User: A methionine on a helix of my target, the TonB protein of the Gram-negative bacterium Roseomonas, touches several residues of a nanobody binder. I number each chain sequentially.

Target: MRIQGANPGADWMAAFRAWLDRNGYYPQMAAMAGEDGTATVRFTVLKNGRVQDLRLVSRSGSKWLDMGAQAMLRDKTLPPFPEGTRADSTEITLTIDYILIRR

Starting nanobody: QVQLVESGGGLVQAGGSLRLSCAASGRTPGIFLMGWFRQAPGKERESVAAIELSNGNTHYADSVKGRFTISRDNSKNTVYLQMNSLKPEDTAVYYCAAFAADPGSGLRADIYWGQGTQVTVSS

How do they meet?

Reply: The binder's CDR3 runs along the target strand around Ile99, while CDR1 and CDR2 cover the helix bearing Gln28, Ala31 and Met32. All structures and binding changes here are computed, not measured. Each substitution is made in the parent, the best binder so far.

User: Evaluate the effect of Gly106Gln, in CDR3, on affinity.

Reply: No discernible effect is predicted. Glutamine keeps the backbone hydrogen bond to target Tyr26 and adds contact with Gly24, to no evident benefit. The parent stays.

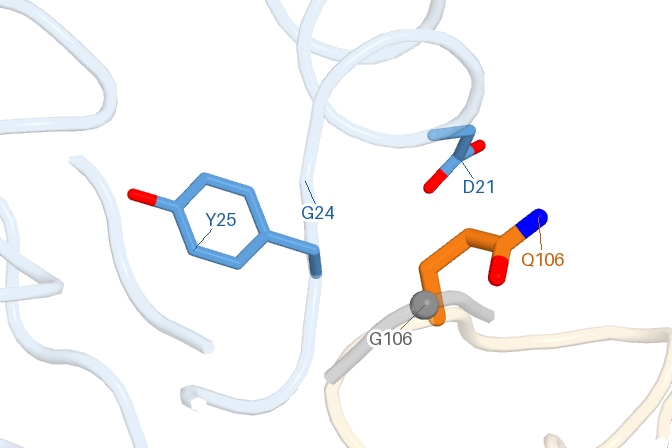
Gly106Gln near target Asp21, Gly24 and Tyr25, with the old side chain gray, the new one orange and target residues blue. These views use one predicted model apiece and draw its polar contacts as dashes; a bond that most other predictions lack is treated as absent in the text.

User: Is the Phe99Tyr variant, also in CDR3, predicted to bind better?

Reply: No, worse. Phenylalanine rests on target Ala31, whereas tyrosine yields no reliable pose. The added hydroxyl may suit this nonpolar spot poorly.

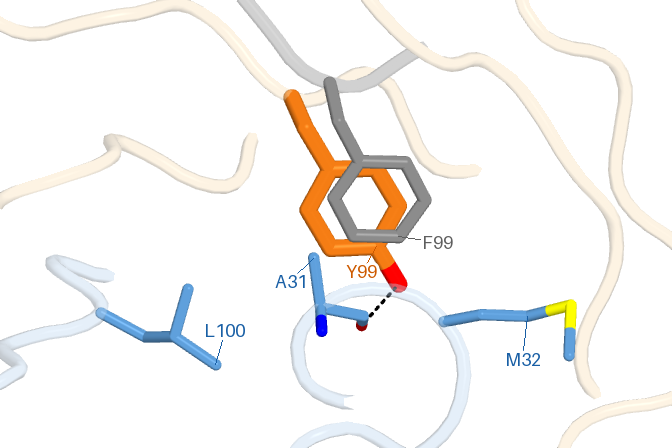
Phe99Tyr near target Ala31, Met32 and Leu100.

User: What is the expected outcome of His59Met, in CDR2?

Reply: Probably unchanged binding. Methionine keeps histidine's contact with target Met29 but loses Met32, while binder Glu52 gains a possibly compensating hydrogen bond to target Gln28.

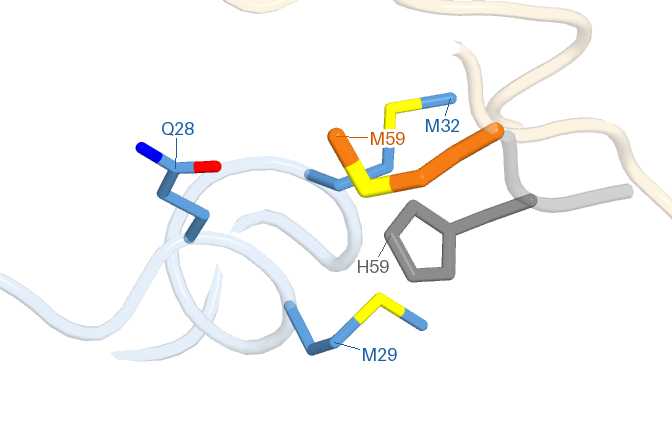
His59Met near target Gln28, Met29 and Met32.

User: If we make Asp110Thr in CDR3, do we lose affinity?

Reply: No, we are predicted to gain it. Threonine gives up the salt bridge to target Arg103 but still touches that residue and adds Ile101. Its branched side chain probably suits strand packing. This design becomes the parent.

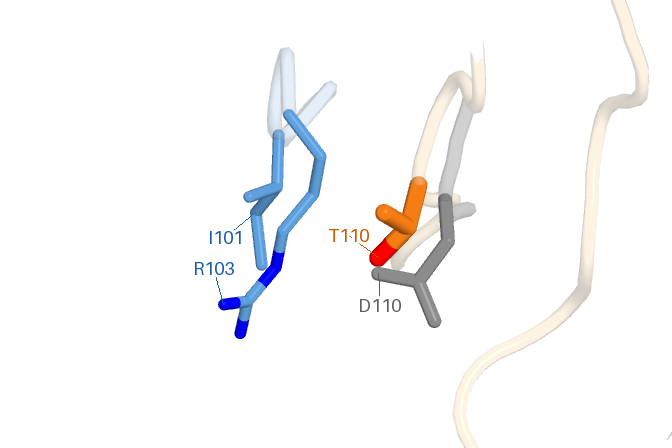
Asp110Thr near target Ile101 and Arg103.

User: Does Ala109Gln, next door, bring stronger binding?

Reply: No, predicted binding weakens greatly. Alanine nestles against target Tyr26 while its backbone hydrogen-bonds to Ile99 and Ile101. Glutamine gives no dependable pose, perhaps for lack of room.

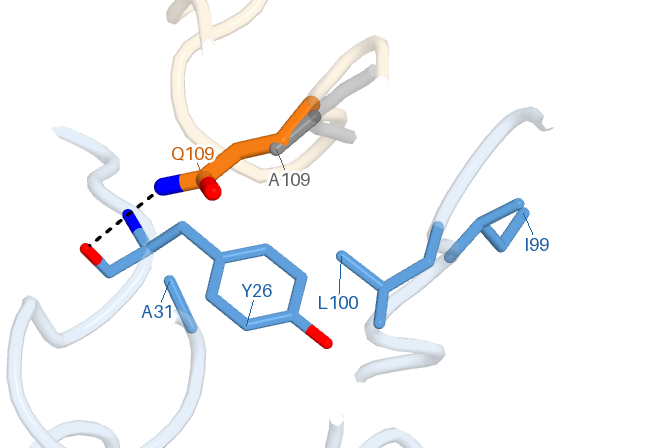
Ala109Gln near target Tyr26, Ala31, Ile99 and Leu100.

User: Evaluate the effect of Glu52His, in CDR2.

Reply: Predicted affinity is about the same. Either side chain lies against target Gln28. Binder Leu33 gains contact with that glutamine, while binder Phe32 loses both it and target Ala31.

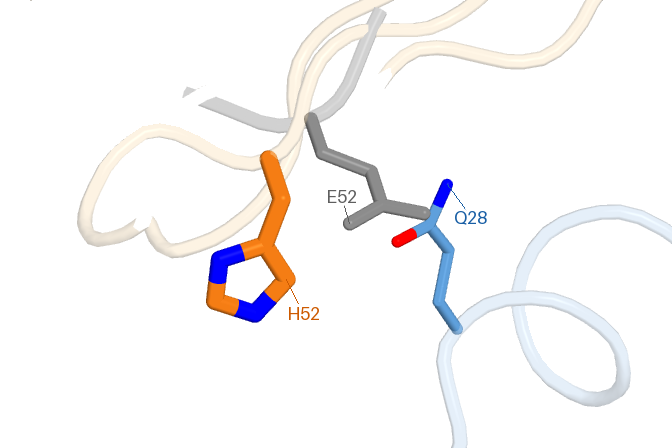
Glu52His near target Gln28.

User: Is Ala109Asn predicted to be the better binder?

Reply: No, far worse. Alanine's strand pairing again gives way to an uncertain pose, suggesting that even a shorter amide fits badly beside target Tyr26.

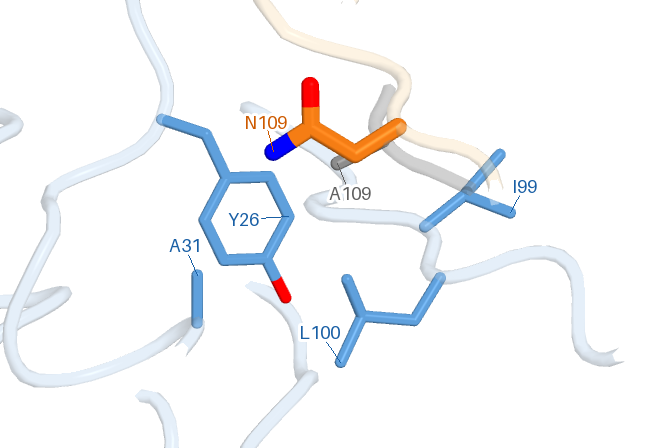
Ala109Asn near target Tyr26, Ala31, Ile99 and Leu100.

User: What should we expect from Gly106Asp?

Reply: Probably diminished binding. The backbone bond to target Tyr26 survives, and binder Ser47 gains contact with target Met32, so the contacts do not explain it. Since glutamine is tolerated, the negative charge near target Asp21 may be responsible.

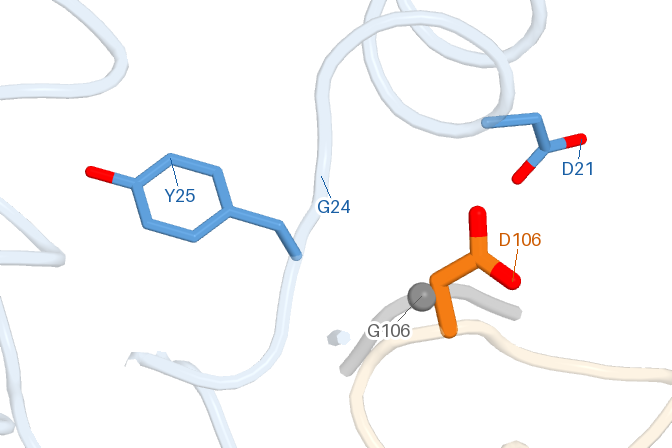
Gly106Asp near target Asp21, Gly24 and Tyr25.

User: If we make Leu107Phe in CDR3, does affinity fall?

Reply: No, predicted affinity rises greatly. Leucine touches target Met1, Gly24, Ile96 and Tyr98. Phenylalanine trades Met1 for Met72 and adds a backbone hydrogen bond to target Ile99. The ring plausibly fills this hydrophobic pocket better. This is the new parent, carrying Thr110 and Phe107.

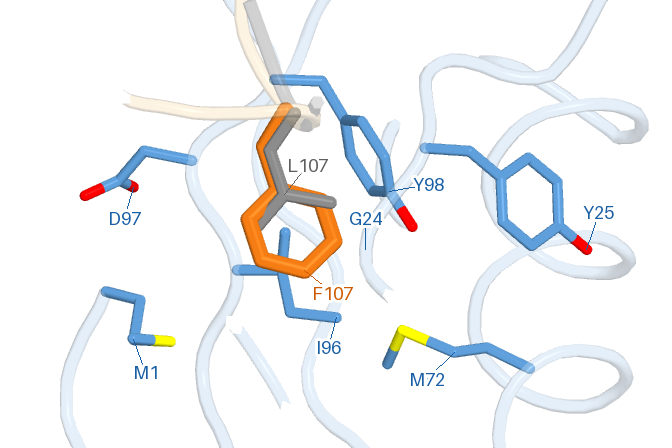
Leu107Phe near target Met1, Gly24, Met72, Ile96 and Tyr98.

User: Does Ala109Leu strengthen binding?

Reply: No, it weakens in the prediction. Leucine keeps alanine's contacts and adds target Ala31 and Leu100, but binder Ile111 loses target Arg102. All three larger replacements fare worse, which suggests that space is limited.

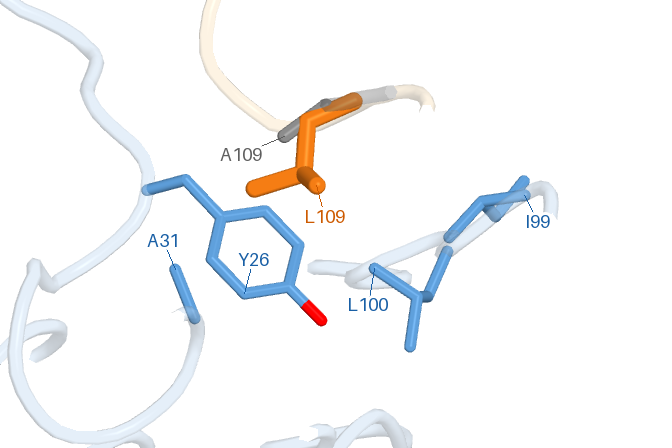
Ala109Leu near target Tyr26, Ala31, Ile99 and Leu100.

User: Evaluate the effect of Phe32Tyr, in CDR1.

Reply: Predicted affinity decreases. Phenylalanine touches target Gln28 and Ala31, but tyrosine reaches only Gln28. The hydroxyl may shift the ring.

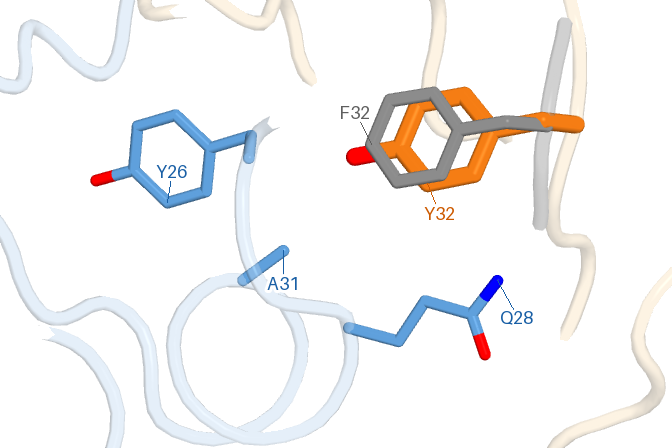
Phe32Tyr near target Tyr26, Gln28 and Ala31.

User: Is Asp102Glu, in CDR3, predicted to be better?

Reply: No, comparable. Aspartate has no lasting contact with the target, and the longer glutamate only grazes target Ile101. The position seems peripheral.

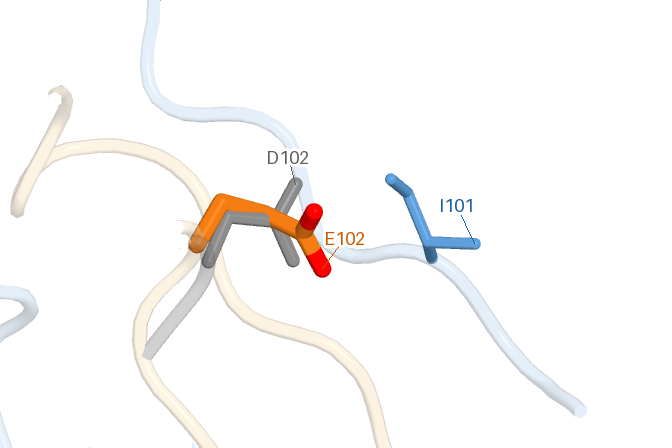
Asp102Glu near target Ile101.

User: What is the expected outcome of Arg108His, in CDR3?

Reply: Probably unchanged binding. Both side chains lean on target Ile99, so arginine's charge appears dispensable. The parent keeps arginine.

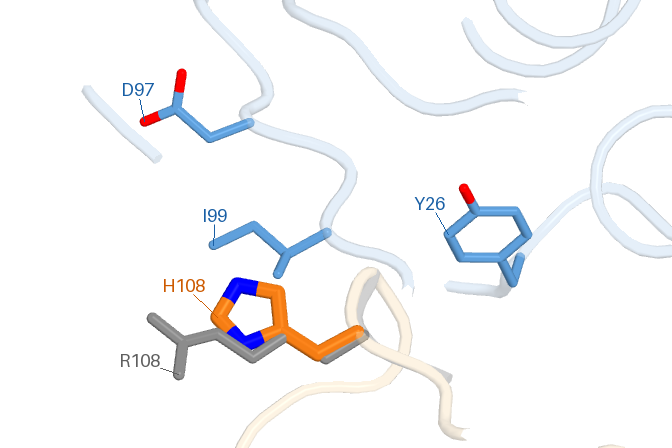
Arg108His near target Tyr26, Asp97 and Ile99.

User: Do we lose affinity with Phe99Arg?

Reply: Yes, predicted affinity falls sharply. Arginine retains contact with target Ala31, touches Tyr26, and hydrogen-bonds to Gln28 and the Tyr26 backbone. Binder Phe37 also reaches target Ala33. However, binder Phe32 and Glu52 lose target Gln28, binder Arg108 loses target Ile99, and binder Arg45 approaches the like-charged target Arg102. The new bonds apparently cannot repay burying a charge and disturbing its neighbors.

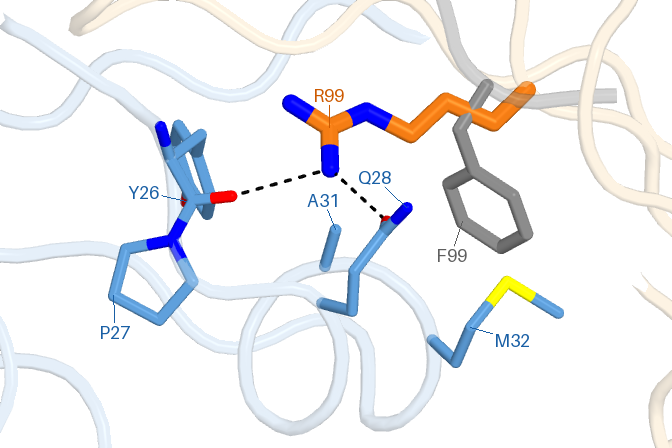
Phe99Arg near target Tyr26, Gln28, Ala31 and Met32.

User: Does Leu33Val, in CDR1, give stronger binding?

Reply: No, modelled binding weakens. Both residues touch target Gln28 and Met32, so the contacts offer no explanation, though the shorter valine may fit less snugly.

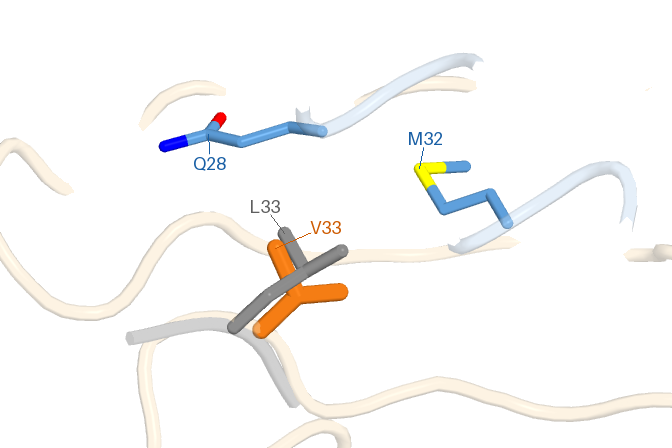
Leu33Val near target Gln28 and Met32.

User: Evaluate the effect of Ile111Arg, in CDR3.

Reply: Predicted affinity increases greatly. Like isoleucine, arginine lies against target Leu100 and Arg102, with backbone bonds to Ile101 and Arg103. The contacts do not account for the gain: the new charge sits near target Arg102, binder Phe32 loses target Gln28, and binder His59 loses target Met32. This design becomes the parent.

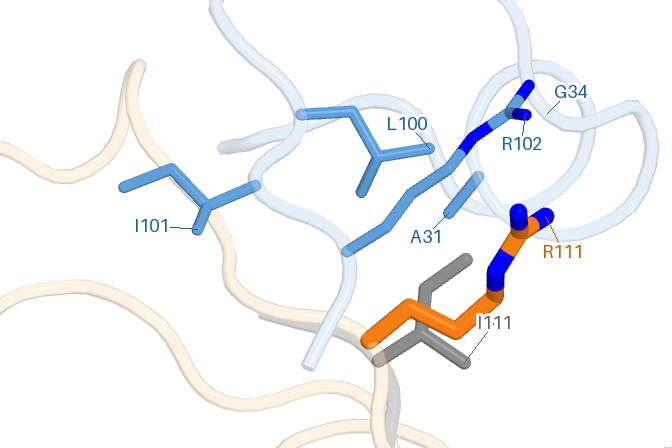
Ile111Arg near target Gly34, Leu100, Ile101 and Arg102.

User: Is Phe99Glu predicted to be the better binder?

Reply: No, far worse. The parent's phenylalanine covers target Ala31 and Met32, while glutamate keeps only Ala31. Binder Phe32 and His59 regain helix contacts, and binder Arg111 is no longer close to target Arg102, but this does not rescue it. Tyrosine, arginine and glutamate all suggest that polar groups are costly here.

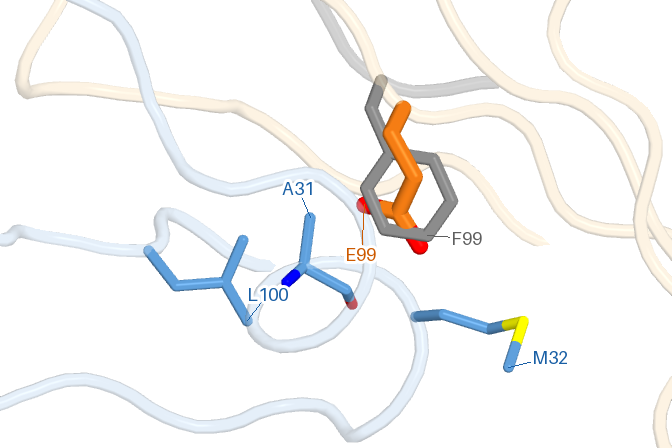
Phe99Glu near target Ala31, Met32 and Leu100.

User: Which design is best overall?

Reply: The one combining Leu107Phe, Asp110Thr and Ile111Arg. It has a confidently modelled interface and is predicted to bind far better than the start.

Final nanobody: QVQLVESGGGLVQAGGSLRLSCAASGRTPGIFLMGWFRQAPGKERESVAAIELSNGNTHYADSVKGRFTISRDNSKNTVYLQMNSLKPEDTAVYYCAAFAADPGSGFRATRYWGQGTQVTVSS

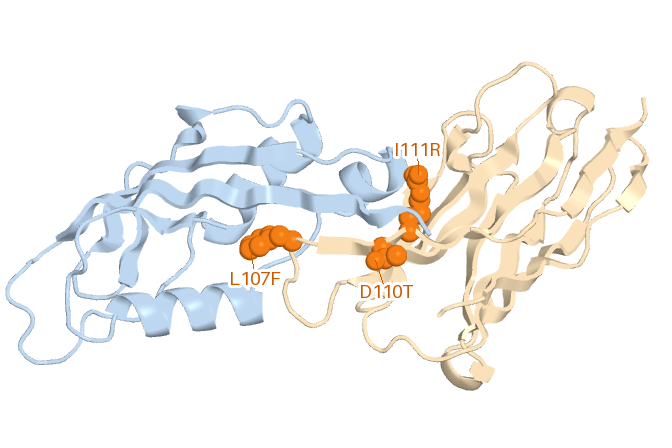
The final complex, with the target pale blue, the binder pale orange and side chains that differ from the start as orange spheres.

User: What does this target want from a binder?

Reply: The predictions favor a CDR3 that pairs its backbone with target Ile99, Ile101 and Arg103. Along it, they prefer phenylalanine at binder position 107 for the pocket by target Met72, Ile96 and Tyr98, a small alanine at 109, threonine over aspartate at 110 and, for unclear reasons, arginine over isoleucine at 111. Against the helix around target Ala31 and Met32, they favor the binder's nonpolar Phe99, Leu33 and Phe32.

Binder positions 52, 59, 102 and 108 each tolerate the one alternative tried. The predictions argue against larger residues at 109, polar or charged groups at 99, tyrosine at 32, valine at 33 and aspartate at 106.